The target is a DNA-binding protein from Bacillales.

Target sequence: MEYEVVYMKADYEPWWMFEDWEKMVQVRKHFETAEEAKGYLGELKNEFSAKYNYAEERNDCFFAYWSDCERMFCEGCDEDLQIFHGIISLVNGKPASITLINNSNI

Starting nanobody, numbered sequentially rather than by an antibody scheme: QVKLEESGGGLVQAGGSLRLSCAASGRTSSLDIMGWFRQTPGKERELVAAIDWSDGDTHYADSVKGRFTISRDNAKSTVYLQMNSLKPEDTAVYYCAAREDYDTFSYWGPGTQVTVSS

Computed backbone of the complex, before any changes:
């Protein structure tokens, strides 16, 4: 089993995973065990919850954090875009929960 | 094993409107997102709009926000793109695309030409 936790910074939430999402990755960590990956995921979630005003989660493997005042200028559209700090947990290269299913596997 | 067919493209005057349709057939139950992409010659394909197949949540490229609306009819496995206030810059081949299981967009229609004249 290959466990990963990814931090990405993009103008869309992590659950969209549009074709350019890997270019938006800031940190990608690989773990041999679900327990190690869960520990790192928990640390990131605690840090981001303290730092950003809003959060949303989907499928227990996508976590988005943002604040209204953090935006980036889009030269092509002449507008400021909302920045999302996204966390994805991956199992064997696919988004998957590492907190619910893996905790029951002993 | 998903087939996508676009319709509704054509020639329209600037400021006009056009509605694209994309019918999906085959094993559509595993789709998570459908969307519209566009491509002009010499440029990379760009996302226009996407819709989450299960809950209807939407995402738009900033260049089309407020002008284009994506919608769905799950009973017909069909996605629509209503394009209003069209500009010459919207001229492109528009592709319907579908994704399963948080993978890449792997199902593509043949494309439909939209031409906006000034």
């Amino acid at each position: 089993m290959e466990y990963e936790v990814v931090y990405m910074k993009a103008d869309y939430e992590p659950w969209w995973m549009f074709e350019d999402w890997e270019k938006m990755v800031q940190v990608r960590k690989h773990f041999e065990t679900a327990e190690e990956a869960k520990g790192y995921l928990g640390e990131l979630k605690n840090e981001f919850s303290a730092k950003y005003n809003y959060a949303e989660e989907r499928n227990d493997c996508f976590f988005a954090y943002w604040s209204d005042c953090e935006r980036m200028f889009c030269e092509g559209c002449d507008e400021d875009l909302q920045i999302f700090h996204g966390i994805i947990s991956l199992v064997n290269g696919k988004p998957a929960s590492i907190t619910l299913i893996n905790n029951s596997n002993i | 094993q998903v087939k996508l067919e676009e319709s509704g493209g054509g020639l329209v005057q600037a400021g006009g409107s056009l509605r694209l349709s994309c019918a999906a057939s085959g094993r559509t139950s595993s789709l998570d997102i459908m969307g519209w992409f566009r491509q002009t010659p010499g440029k990379e394909r760009e996302l226009v709009a996407a819709i989450d197949w299960s809950d209807g949540d939407t995402h738009y490229a900033d260049s089309v926000k407020g002008r284009f609306t994506i919608s769905r009819d799950n009973a017909k496995s069909t996605v629509y793109l209503q394009m209003n206030s069209l500009k010459p810059e919207d001229t492109a081949v528009y592709y319907c695309a579908a994704r399963e299981d948080y993978d890449t967009f792997s199902y593509w229609g043949p494309g439909t030409q939209v031409t906006v004249s000034s």

All structures and binding effects described here are predicted by computation, and none has been measured.

Trial 1 makes F105L in the binder's CDR3. The starting design has no reliable pose on the target, so F105 has no known partner. The variant scores below the start and is dropped. It cannot be placed either, leaving no contacts to explain the result.

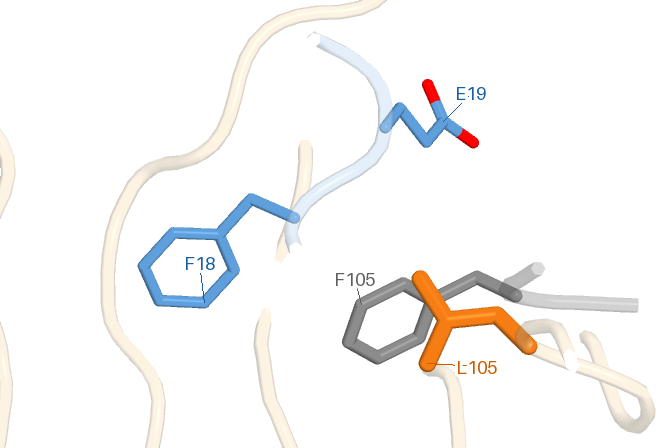
F105L near target F18 and E19, with the old side chain in gray, the new one in orange and target residues in blue. Dashes in these pictures mark polar contacts in a single prediction; the description keeps to bonds found in a majority of the models.

Trial 2 combines I33L in CDR1 with R99S and F105I in CDR3, again with no established contacts to lose. It ranks worse than the start, which remains the best design so far. The pose is still uncertain, and the three effects cannot be separated.

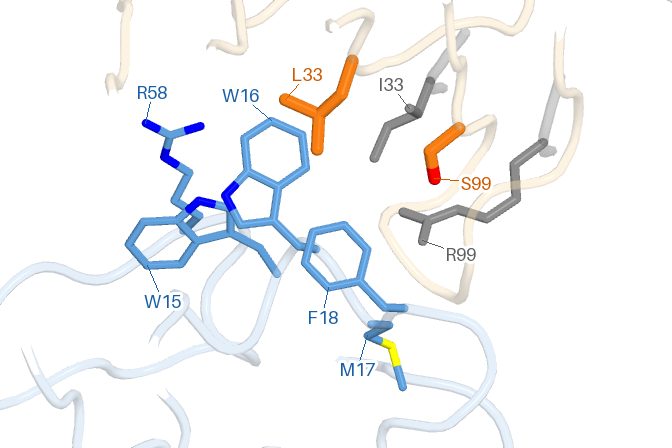
R99S and I33L with target W15, W16, M17, F18 and R58.

Trial 3 makes D57E in CDR2 and R99K and Y102R in CDR3 of the unplaced starting design. The result is a large predicted gain, and all three changes are kept. A credible pose appears: binder K99 hydrogen-bonds to the backbone of target W15, R102 rests against target N59, C61 and P95, and E57 grazes target W16 and R58. Long, flexible side chains may let CDR3 reach these sites, though no single change can be credited.

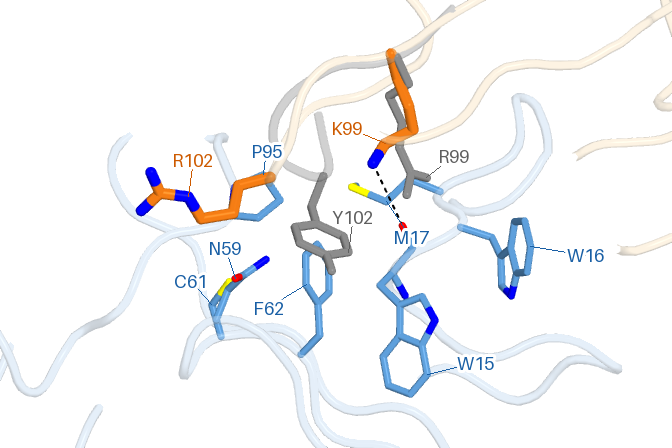
Y102R and R99K, with the old binder overlaid on the new pose, beside target W15, W16, M17, N59, C61, F62 and P95.

Trial 4 pairs I51W with F105Y. Binder I51 only brushes target W16, while F105 packs against target M17 and F18. The variant scores far below the trial 3 design and is discarded. No dependable pose remains. Tryptophan may crowd the base of CDR2, or the tyrosine hydroxyl may sit poorly on a nonpolar patch.

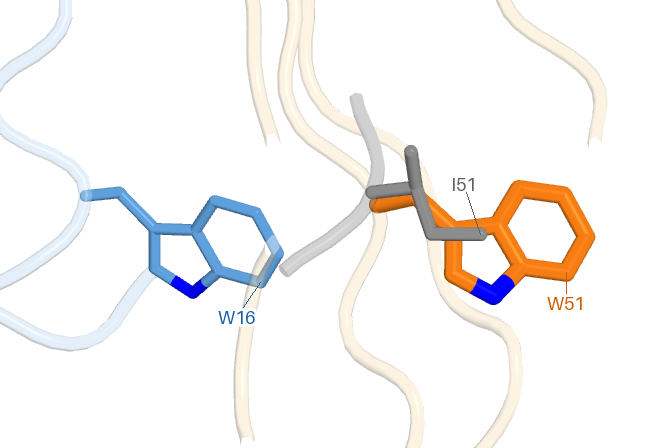
I51W beside target W16.

Trial 5 makes W53L and T58M in CDR2. Binder W53 has no consistent contact with the target, and T58 lightly touches target W16. This pair is predicted to strengthen binding and is carried forward. L53 still has no steady partner and M58 still only skims target W16, so the contacts do not explain the gain.

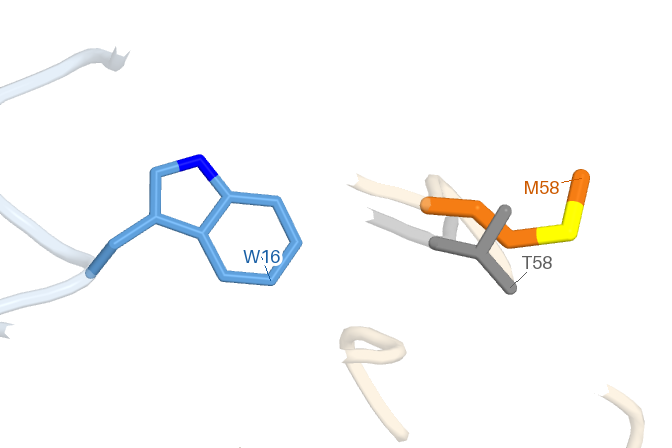
T58M beside target W16.

Trial 6 introduces D103K and T104V in CDR3, where D103 grazes target M17 and K94, and T104 lies against target M17. The design ranks far worse than that of trial 5 and is set aside. Its pose becomes unreliable. Reversing the charge near target K94 could cause repulsion, and valine lacks a hydroxyl that may help shape the loop.

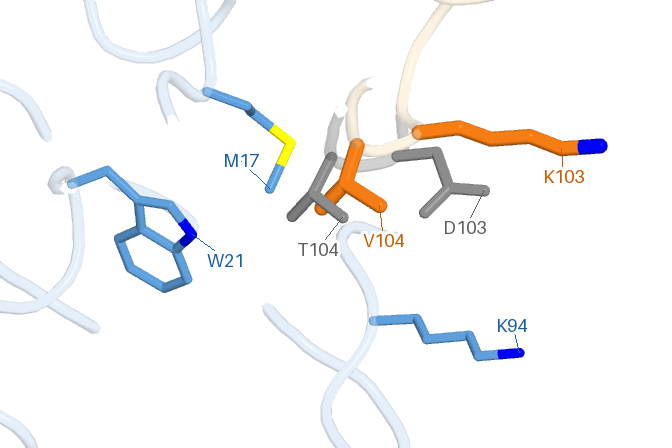
T104V and D103K with target M17, W21 and K94.

Trial 7 makes H59F and K99T. Binder H59 nestles among target D11, Y12, W16 and F18, while K99 bonds to the target W15 backbone and leans on W16. A large predicted loss follows, and neither change is kept. The binder no longer has a clear placement. Threonine is probably too short to replace lysine's hydrogen bond, and phenylalanine lacks the polarity that may suit histidine to its place beside target D11.

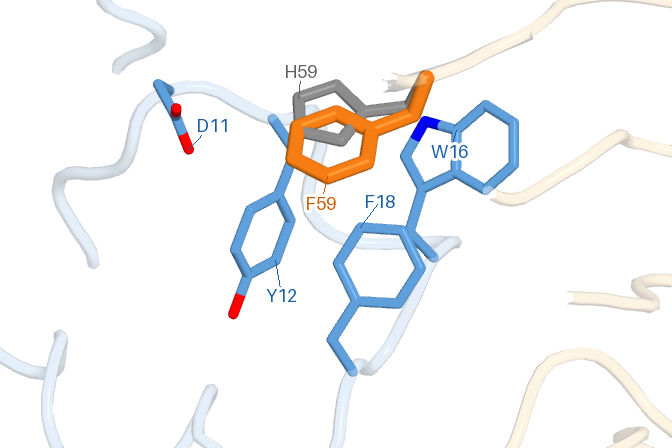
H59F, with the variant overlaid on the earlier pose, among target D11, Y12, W16 and F18.

Trial 8 combines I33Y, D55E and R102Y. Binder I33 packs against target W16, D55 forms a salt bridge with target R58, and R102 now lies on target N59, C61 and F62. The modelled interface deteriorates, so the trial 5 design stays. Y33 touches target W15 and W16 and hydrogen-bonds to R58, E55 keeps the salt bridge, and Y102 meets target N59, C61 and P95. Elsewhere, binder H59 loses target D11, D101 loses its hydrogen bond to target N59, and F105 leaves target M17. The new rings may gain local contacts by shifting the rest of the binder.

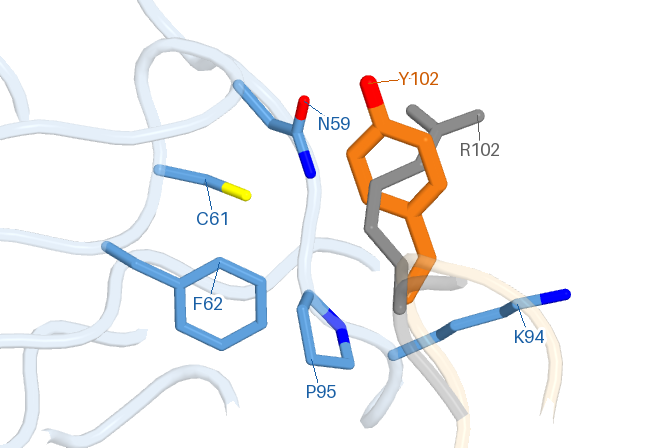
R102Y with target N59, C61, F62, K94 and P95.

Trial 9 makes D55E and R102Y together with D103Y. The old residues bridge to target R58, pack on target N59, C61 and F62, and skim target M17 and K94, respectively. The variant scores far below the best design so far and is dropped. E55 hardly reaches target R58, Y102 retains target N59 and F62, and Y103 settles on target K94 and P95. Binder K99 gains a hydrogen bond to the target W16 backbone but stops packing on that residue, and the H59 and D101 contacts lost in trial 8 disappear again. Adjacent tyrosines may force CDR3 into a poorer fit.

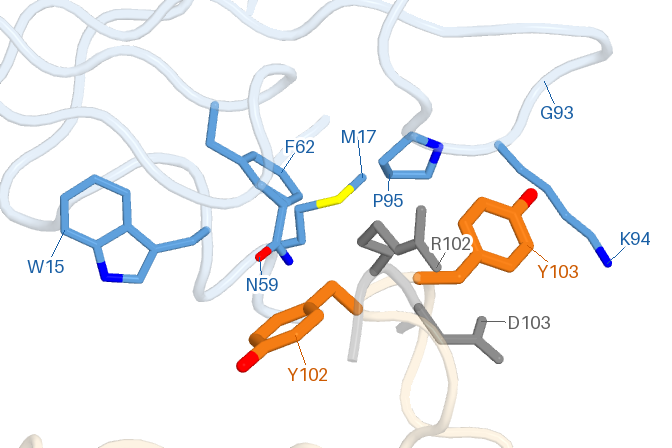
R102Y and D103Y with target W15, M17, N59, F62, G93, K94 and P95.

Trial 10 makes S54R, D55N and E57L in CDR2. Binder S54 brushes target R58, while D55 and E57 both form salt bridges to it, with E57 also near the like-charged target E13. The set is predicted to weaken binding and is not kept. R54 puts positive charge beside target R58, N55 only grazes that arginine, and L57 just touches target W16. Turning an acidic stretch basic likely works against the target's positive charge here.

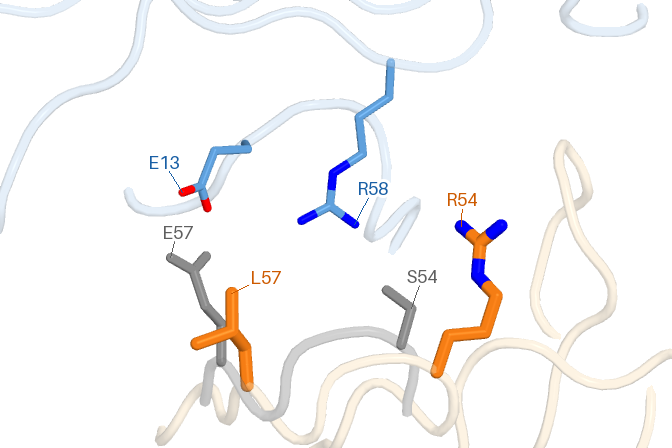
E57L and S54R with target E13 and R58.

Trial 11 pairs I33Y with A50W. Both old residues pack against target W16, and A50 also meets target F18. The variant ranks far worse, leaving the trial 5 design in place. No trustworthy pose is found. Since Y33 allowed a pose in trial 8, the likelier cause is tryptophan overfilling the space where alanine meets the target's rings, although that change is not tested alone.

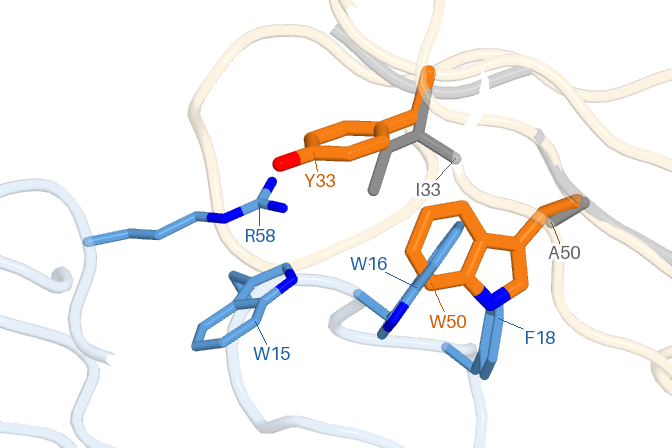
A50W and I33Y, with the variant overlaid on the earlier pose, beside target W15, W16, F18 and R58.

Trial 12 makes D101P in CDR3, replacing an aspartate that hydrogen-bonds to target N59. The modelled interface improves, and this becomes the best design so far. P101 makes only glancing contact with target N59, and binder R102 gives up target F62, so added contacts are not the explanation. Proline restricts the backbone and may hold the loop in a useful shape. The hydrogen bond is evidently not essential.

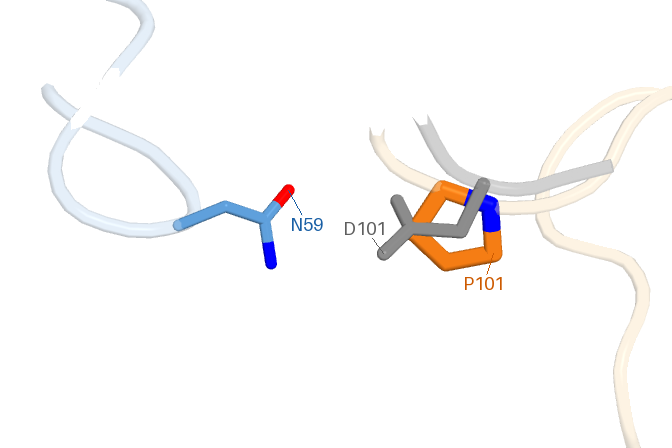
D101P beside target N59.

Trial 13 makes I51V and D52A in CDR2. Binder I51 grazes target W16, while D52 packs against it and forms a salt bridge with target R58. The pair scores below the trial 12 design and is discarded. V51 and A52 preserve the contacts with target W16, but the salt bridge is gone, which is the most plausible cost.

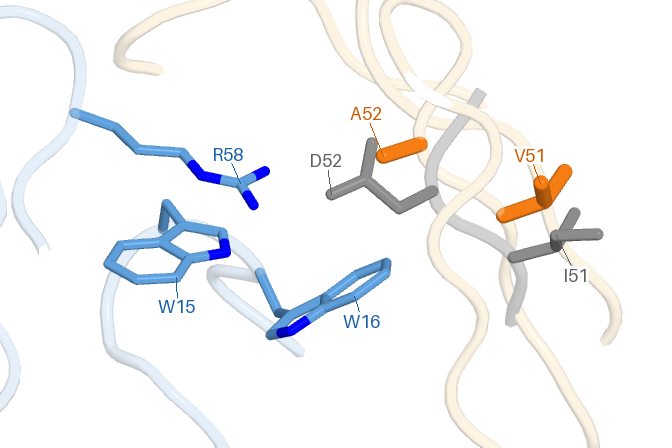
D52A and I51V with target W15, W16 and R58.

Trial 14 combines D52Y and F105W. Binder D52 engages target W16 and R58, and F105 sits on target M17 and F18. The outcome is a predicted loss, and both changes are dropped. Y52 spreads over target W15, W16 and R58 without a salt bridge, while W105 hydrogen-bonds to the backbone of target W16 and M17 and packs on F18. However, binder F37, H59 and D62 lose target E19, D11 and C74, respectively, and binder E57 nears the like-charged target E56. The larger rings may tilt the binder off its wider footprint.

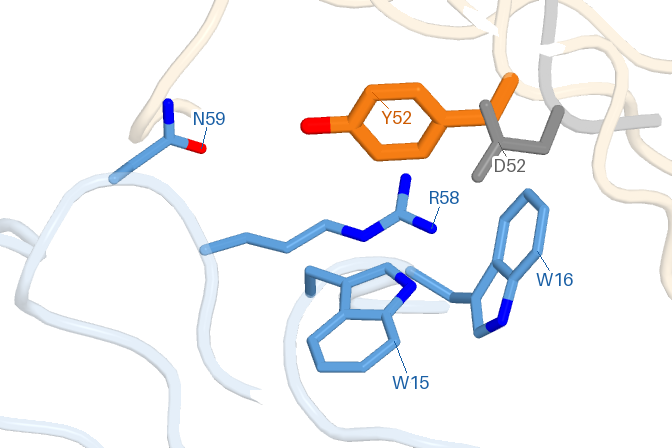
D52Y with target W15, W16, R58 and N59.

Trial 15 makes D55G, replacing a CDR2 side chain that forms a salt bridge with target R58. The design ranks about the same, and D55 is retained. G55 has no lasting target contact, so this bridge appears dispensable, perhaps because binder D52 already pairs with the same arginine.

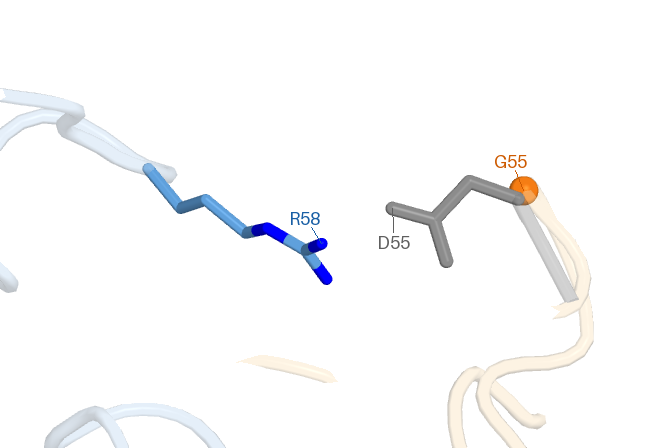
D55G beside target R58.

Trial 16 pairs S29F in CDR1 with R102Y. Binder S29 has no regular target partner, whereas R102 lies along target N59, C61 and P95. The changes are predicted to weaken binding greatly and are not kept. F29 finds no partner either, and Y102 holds target N59 and C61 but loses P95. Every return to tyrosine at 102 has fared worse, suggesting that arginine fits better, though other changes always accompany it.

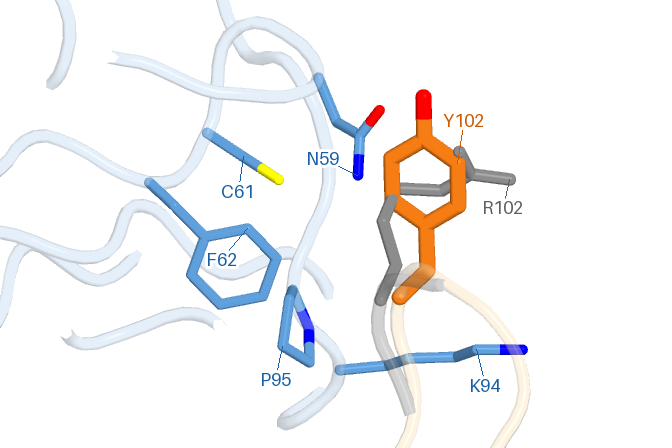
R102Y with target N59, C61, F62, K94 and P95.

Trial 17 makes D52A and F105I, altering the binder residues that engage target W16 and R58, and target M17 and F18, respectively. The variant scores far below the best design so far and is dropped. The pose is no longer reliable. D52A left a pose intact in trial 13, so losing the flat ring at 105 probably adds to the damage.

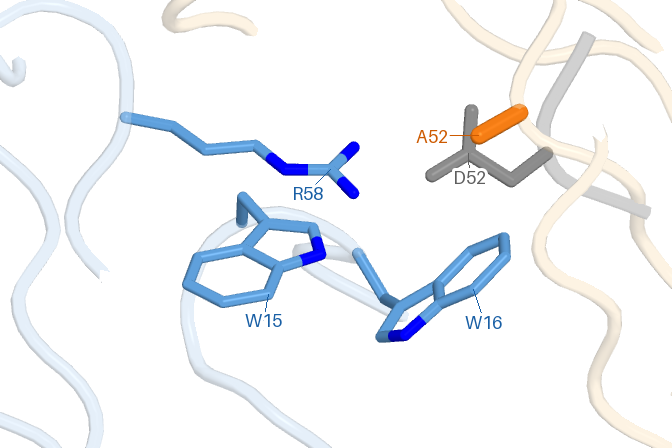
D52A with target W15, W16 and R58.

The best design overall comes from trial 12. It carries W53L, D57E, T58M, R99K, D101P and Y102R, ranks far better than the start, and has a confidently modelled interface.

Final sequence: QVKLEESGGGLVQAGGSLRLSCAASGRTSSLDIMGWFRQTPGKERELVAAIDLSDGEMHYADSVKGRFTISRDNAKSTVYLQMNSLKPEDTAVYYCAAKEPRDTFSYWGPGTQVTVSS

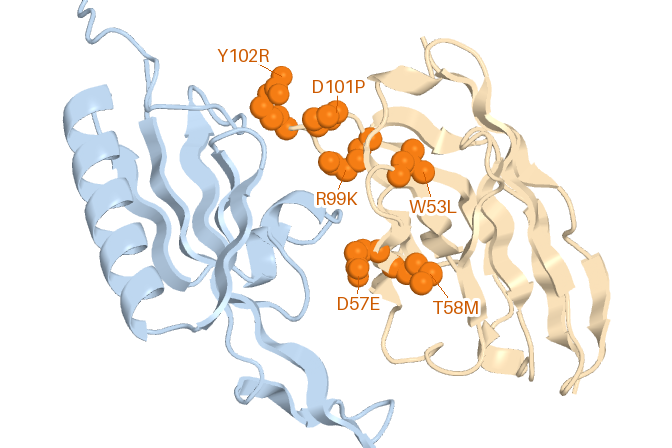
The final complex, with the target in pale blue, the binder in pale orange and side chains that differ from the start as orange spheres.

The predictions favor a binder that fits closely around target W15, W16, M17 and F18. That means aliphatic I33, small A50, polar aromatic H59, phenylalanine at 105, and a lysine at 99 long enough to reach the target W15 backbone. They also favor proline at 101 and arginine at 102, which lies against target N59, C61 and P95. Target R58 appears to want an acidic partner, with binder D52 seemingly more important than D55. The framework extends the interface: binder L47 meets target F18, F37 and W108 meet target E19, and D62 meets target C74 and L81, while R45 and E44 form salt bridges with target E19 and K23, respectively.

The predictions disfavor bulkier rings around target W16, positive charge near target R58 or K94, tyrosine at 102 and replacements for F105, although most of this evidence comes from combined changes. New local contacts do not pay off in these models when others across the interface are lost.